A serine at the start of a helix, flanked by an aspartate and a second serine, is the most distinctive residue of this site on a cyanobacterial anti-sigma factor antagonist. The binder is a nanobody, numbered sequentially along its chain. Every structure and binding effect described here is computed, not measured.

Target sequence: MNPEVRVMQPSGRLDVTNVNQFRREVADIAAFSPKFLLIDLKDITFMDSSGLGALVAALKTVRSSGGDLALCSPTDQVQMLFDLTSMGTIFKVYANVKEFTARTGVNVKI

Starting nanobody: QVQLQESGGGLVQAGGSLRLSCAASGSSAPIFWSGWYRQAPGKQREFVAISSGGKALFAGSVKGRFTISRDNAKNTVYLQMNSLEPEDTAVYYCNVLIQLDEYWGQGTQVTVSA

Computed backbone of the complex, before any changes:
């Protein structure tokens, strides 16, 4: 069965030291051609520009499989980085999973 | 095809200054954001700075000593490094986002002698 929505919930740091693991996880999910990938950032405590690059690559990977990608629950440090780099022009960023569900009509089960 | 060329590294005495350049060629599209990283011998690559739209953030270890500037006509980003310390010795890398693709430079060596 190919679920309509997949959720990733990375934790800790998303930075130059570990972005390759993140990219591999996205590729594994994209192989199922989900309609949505939601990346819940509530447990990410630090991100740098390589983490941003990994998010952009994830967007491209999911779109190439026919789906779309959304982000939610950025922590204060991550939100500051998103504001500096205008990531809202590239991504749809929701406050939390509940807002994502309300705005998209797509139900998410963890 | 986008290519990045870093330059400006070298040997400098403690307290000195260097300016690194990162020039993007092969595309007329603007740099969306740019970053600088460094890797000292035996250590993992670490974040130094990121900039976009005239704003920048720096790692705490370099804040107040390093600044970023950009020449949009040349699609080039600069890292000005002042008050250099031996602990700043590393290979310095730039990365950029252009048209949703991330690019990395090959690195330039900075060596700060006591």
């Amino acid at each position: 069965m190919n679920p309509e929505v997949r959720v990733m919930q990375p934790s800790g740091r998303l930075d130059v030291t570990n972005v390759n693991q993140f990219r591999r996880e996205v590729a594994d999910i994209a192989a199922f051609s989900p309609k949505f990938l939601l990346i819940d950032l509530k447990d990410i405590t630090f991100m740098d520009s390589s983490g941003l690059g990994a998010l952009v690559a994830a967007l491209k990977t999911v779109r190439s499989s026919g789906g779309d990608l959304a982000l939610c629950s950025p922590t204060d440090q991550v939100q500051m980085l998103f504001d500096l780099t205008s990531m809202g022009t590239i991504f749809k960023v929701y406050a939390n999973v509940k807002e994502f569900t309300a705005r998209t009509g797509v139900n998410v089960k963890i | 095809q986008v290519q990045l060329q870093e330059s400006g590294g070298g040997l400098v005495q403690a307290g000195g200054s260097l300016r690194l350049s990162c020039a993007a060629s092969g595309s007329s599209a603007p740099i969306f954001w740019s970053g600088w990283y460094r890797q000292a011998p035996g250590k993992q690559r670490e974040f130094v700075a990121i900039s976009s739209g005239g704003k920048a953030l720096f790692a705490g270890s370099v804040k107040g000593r390093f600044t970023i500037s950009r020449d949009n006509a040349k699609n080039t980003v600069y890292l000005q490094m002042n008050s250099l310390e031996p602990e700043d010795t590393a290979v310095y890398y730039c990365n950029v986002l252009i048209q949703l693709d991330e690019y990395w430079g090959q690195g330039t060596q900075v060596t700060v002698s006591a």

That serine is the target's Ser49, which initially hydrogen-bonds to the binder's Tyr37 and Asn95. Nearby, the binder's CDR2 meets a largely hydrophobic helical surface formed by the target's Met80, Leu81, Leu84 and Thr85. Each variant makes swaps in the best design so far and is compared with it.

## Variant 1: W33Y and L57I

With W33Y in CDR1 and L57I in CDR2, predicted binding is improved. Tyr33 keeps tryptophan's packing against the target's Ser49, Leu52 and Thr85, adds Met87, and hydrogen-bonds to the backbone of Ser49 and Gly53. Ile57, like leucine, rests on the target's Met80 and Leu84. Neither swap can be credited alone, and both are carried forward.

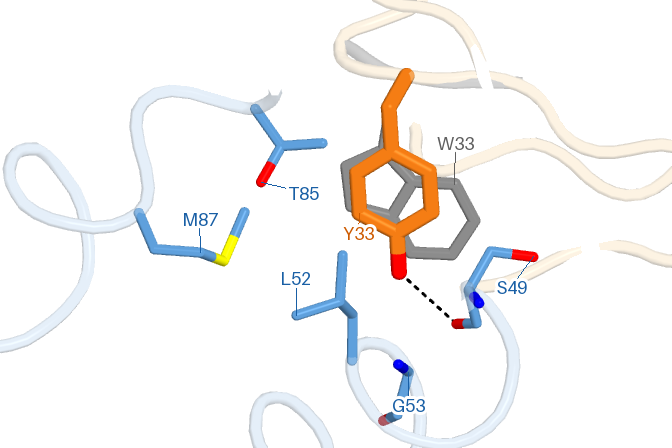
W33Y, with the old side chain gray, the new one orange, and target residues Ser49, Leu52, Gly53, Thr85 and Met87 blue. Throughout, dashed lines are the polar contacts of just the one model drawn; some don't hold up in repeat predictions, and the text doesn't count them.

## Variant 2: L97F

L97F, in CDR3, is expected to give a weaker binder. Both side chains touch the target's Val56, but the binder's Ile50 loses contact with target Thr85. The larger ring may unsettle the surrounding fit, and leucine stays.

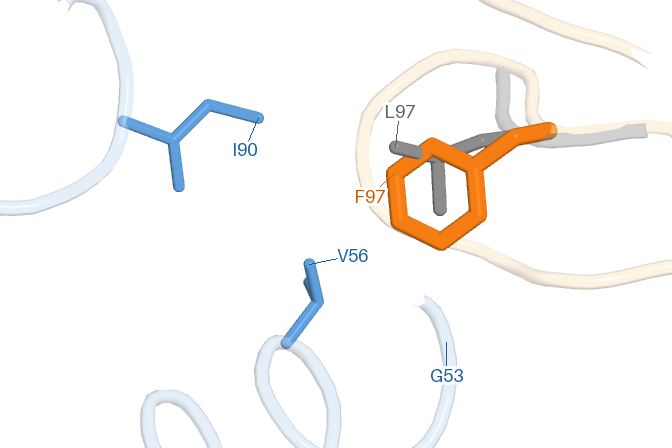
L97F beside target Gly53, Val56 and Ile90.

## Variant 3: G35S

The modelled interface improves with G35S in CDR1. Glycine hardly reaches the target's Ser49, whereas serine hydrogen-bonds to it. A small hydroxyl-bearing side chain apparently supplies a polar partner without crowding, and the swap is kept.

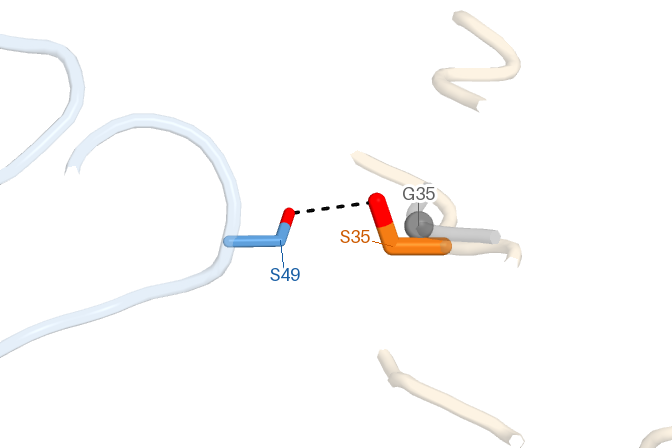
G35S beside target Ser49.

## Variant 4: N95Y

The N95Y variant, altered in CDR3, is predicted to bind better. Asparagine's hydrogen bond to the target's Ser49 gives way to packing against both Ser49 and Ser50, while the binder's Phe32 leaves target Ser86. Tyrosine's particular shape and polarity seem to suit this spot, and it is retained.

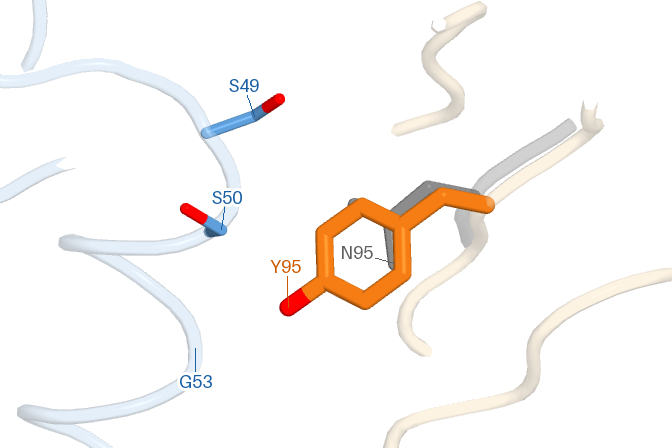
N95Y beside target Ser49, Ser50 and Gly53.

## Variant 5: Y95W

Y95W makes the design much less likely to bind, by the model. Tryptophan touches the target's Ser49 but not Ser50, and the binder's Tyr33 exchanges its bonds to the Ser49 and Gly53 backbone for one to the Thr85 backbone. The double ring probably displaces its neighbours, so Tyr95 remains.

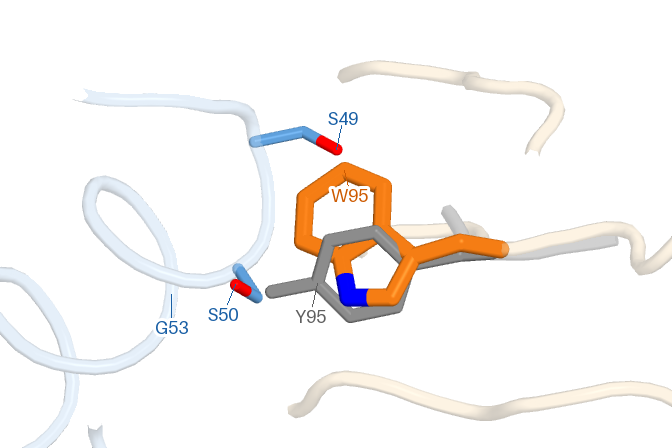
Y95W beside target Ser49, Ser50 and Gly53.

## Variant 6: Y33L

Predicted binding is reduced by Y33L. Leucine reaches only the target's Thr85, losing Leu52, Met87 and the backbone hydrogen bonds. The binder's Ile50 and Leu97 also lose contacts, suggesting that an aromatic ring fills this space better. Tyr33 stays.

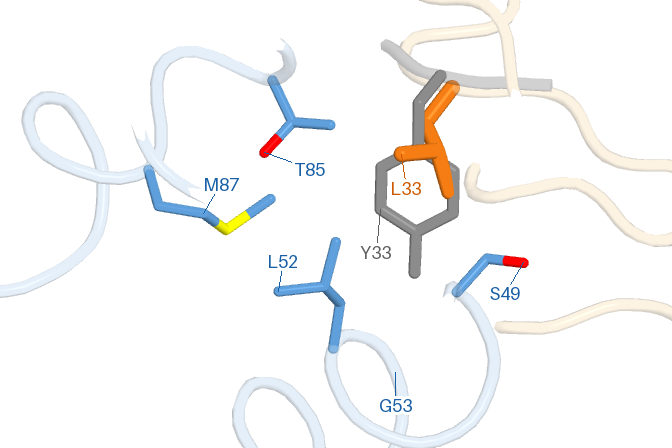
Y33L beside target Ser49, Leu52, Gly53, Thr85 and Met87.

## Variant 7: S35L and I57L

With S35L and I57L together, the modelled interface deteriorates sharply. No reliable binding arrangement emerges, so the new contacts are unknown. Since the starting design accommodated Leu57, the likelier cause is Leu35, bulky and unable to hydrogen-bond to the target's Ser49, although it is not tested alone. Neither swap is kept.

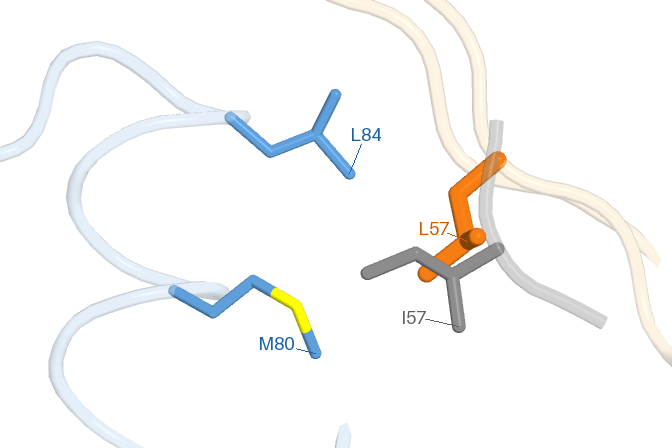
I57L beside target Met80 and Leu84.

## Variant 8: Y95Q

The Y95Q variant is predicted to bind worse. Glutamine hydrogen-bonds to the side chain and backbone of the target's Ser49 but no longer packs against Ser50. The added bonds apparently do not make up for tyrosine's fit, and the swap is dropped.

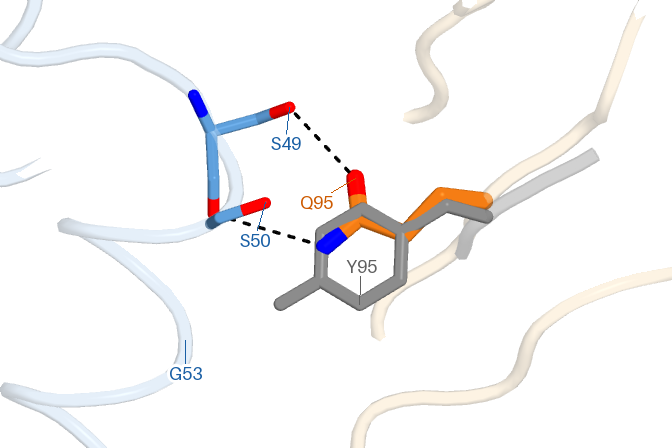
Y95Q beside target Ser49, Ser50 and Gly53.

## Variant 9: F32I and Y95N

Combining F32I in CDR1 with Y95N is expected to yield a weaker binder. Ile32 gives up phenylalanine's packing on the target's Met87 and Ile90, and Asn95 only grazes target Ser49. Either loss could contribute, and the pair is discarded.

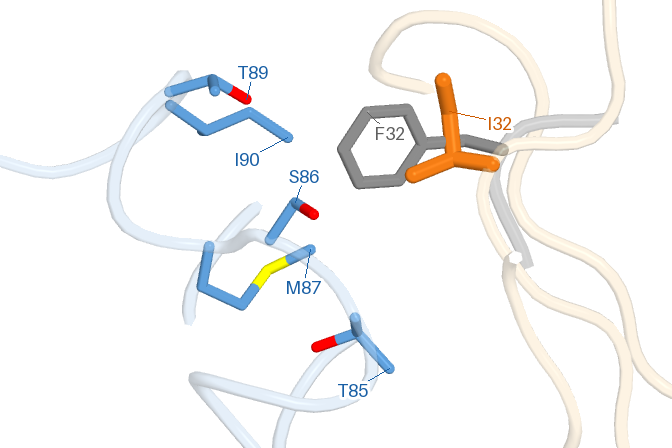
F32I beside target Thr85, Ser86, Met87, Thr89 and Ile90.

## Variant 10: S52P and L97R

Predicted binding is greatly reduced by S52P in CDR2 together with L97R. Pro52 contacts the target's Leu84 instead of Thr85, Arg97 still touches target Val56, and the binder's Tyr33 loses its backbone hydrogen bonds. Proline may distort the loop, or arginine's charge may sit poorly on a hydrophobic surface. The effects cannot be separated, and both swaps are dropped.

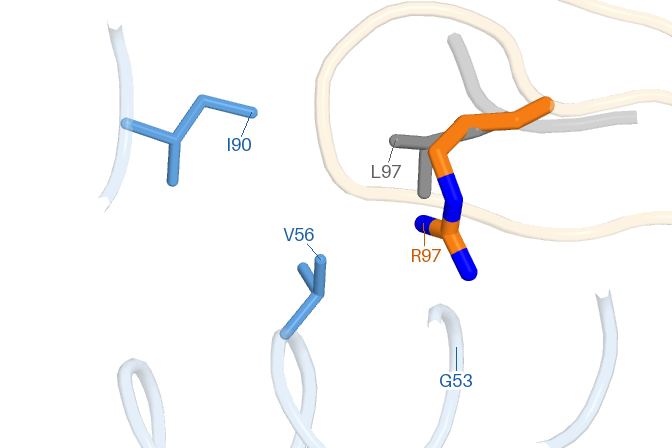
L97R beside target Gly53, Val56 and Ile90.

## Variant 11: F32Y

F32Y leaves predicted binding essentially unchanged. Tyrosine keeps the packing on the target's Met87 and Ile90 and adds hydrogen bonds to Thr89 and the backbone of Thr85 and Ser86. These may merely replace bonds to water, and the binder's Ile50 also loses target Thr85. Phe32 remains.

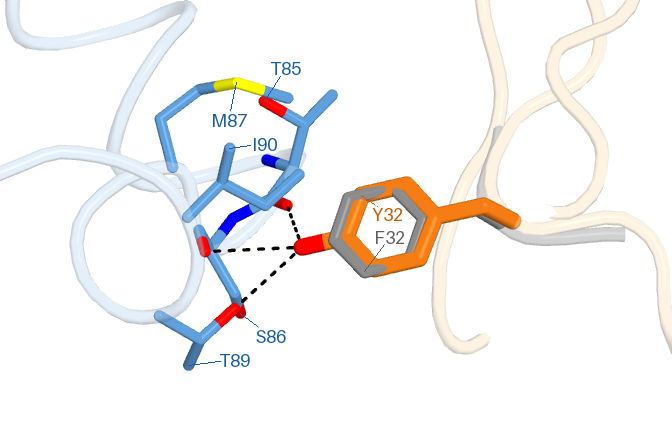
F32Y beside target Thr85, Ser86, Met87, Thr89 and Ile90.

## Variant 12: Y33F

The Y33F variant is predicted to bind about as well. Phenylalanine cannot make tyrosine's hydrogen bonds, but it packs against the target's Ser49, Leu52, Thr85 and Met87. Given the decline with leucine, the ring appears to matter more than the hydroxyl. With nothing gained, Tyr33 stays.

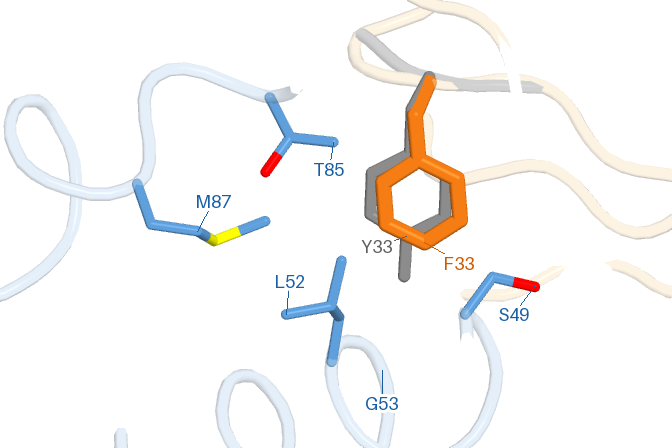
Y33F beside target Ser49, Leu52, Gly53, Thr85 and Met87.

## Variant 13: I57V and D101Y

With I57V and the CDR3 swap D101Y, the modelled interface holds roughly steady. Val57 retains the target's Leu84 but loses Met80, and Tyr101 forfeits aspartate's salt bridge to target Lys60. Neither lost contact seems essential, unless the swaps offset each other. They are not adopted.

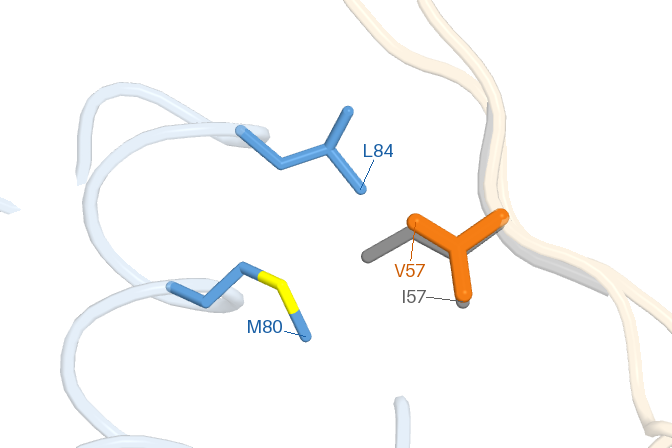
I57V beside target Met80 and Leu84.

## Variant 14: I57A and Y95R

A design carrying I57A and Y95R is far less likely to bind, by the model. Ala57 loses the target's Met80 and scarcely reaches Leu84. Arg95 hydrogen-bonds to target Ser50 but brings a positive charge close to target Arg23, and framework contacts with the target's Val16 and Thr17 disappear. Lost packing and repulsion are both plausible causes, and neither swap is retained.

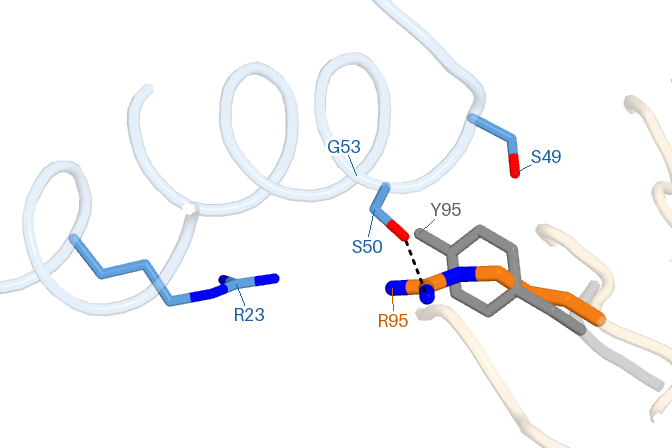
Y95R beside target Arg23, Ser49, Ser50 and Gly53.

## Variant 15: F32I

On its own, F32I leaves predicted binding about the same. Isoleucine loses the target's Ile90 and only brushes Thr85 and Met87, so this position appears tolerant. That points to Y95N as the likely cause of the decline in variant 9. Phe32 is kept.

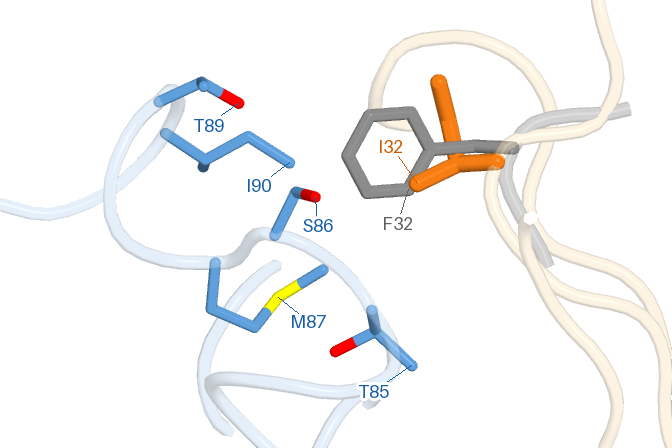
F32I beside target Thr85, Ser86, Met87, Thr89 and Ile90.

## Variant 16: Y95F

Y95F is expected to produce a weaker binder. Phenylalanine packs against the target's Ser49 and Ser50 just as tyrosine does, so the contacts do not explain the difference. The hydroxyl may suit these polar surroundings, and Tyr95 stays.

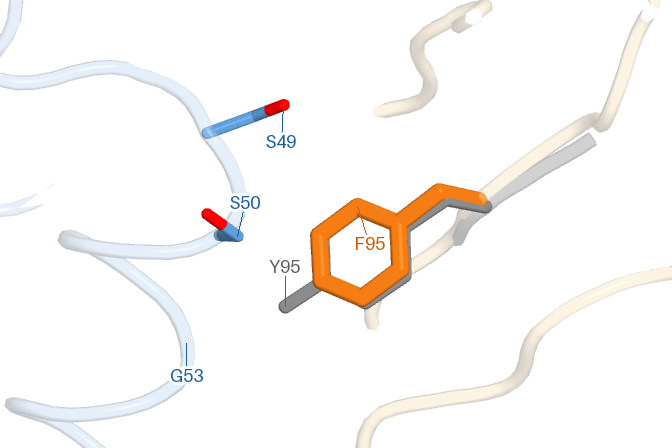
Y95F beside target Ser49, Ser50 and Gly53.

## What the target asks of a binder

The best design overall is variant 4, which carries W33Y, G35S, L57I and N95Y. It is predicted to bind far better than the starting nanobody, with a confidently modelled interface.

Final nanobody: QVQLQESGGGLVQAGGSLRLSCAASGSSAPIFYSSWYRQAPGKQREFVAISSGGKAIFAGSVKGRFTISRDNAKNTVYLQMNSLEPEDTAVYYCYVLIQLDEYWGQGTQVTVSA

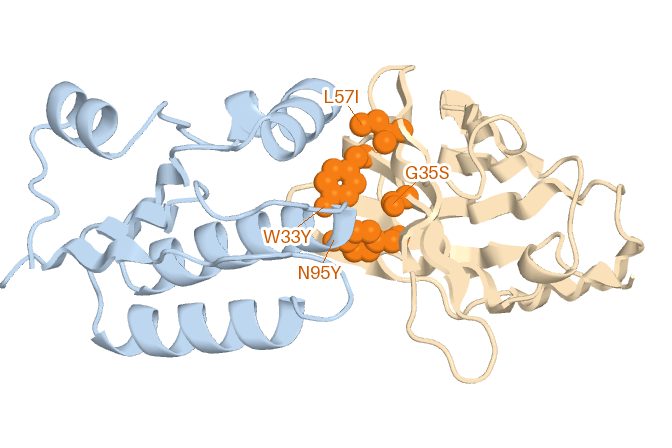
The final complex, with the target pale blue, the binder pale orange, and side chains that differ from the start as orange spheres.

The predictions favor a close fit around the target's Ser49: an aromatic ring, tyrosine or phenylalanine, at binder position 33, a small hydrogen-bonding serine at 35, and specifically tyrosine at 95. The binder's Tyr37 also hydrogen-bonds here, although it is never varied. On the hydrophobic surfaces, the favored design places Ile57 against the target's Met80 and Leu84, and Leu97 against Val56. Position 32 is permissive, and the salt bridge from binder Asp101 to target Lys60 may be dispensable.

The predictions argue against leucine at 33, phenylalanine at 97 and every tested replacement for Tyr95, with tryptophan especially costly as a single swap. Leu35, Pro52, Ala57, Arg95 and Arg97 are suspect in the binder, but appear only in paired swaps. Extra hydrogen bonds alone do not reliably improve predicted binding; the size and shape of the side chains around the target's Ser49 appear to count for more.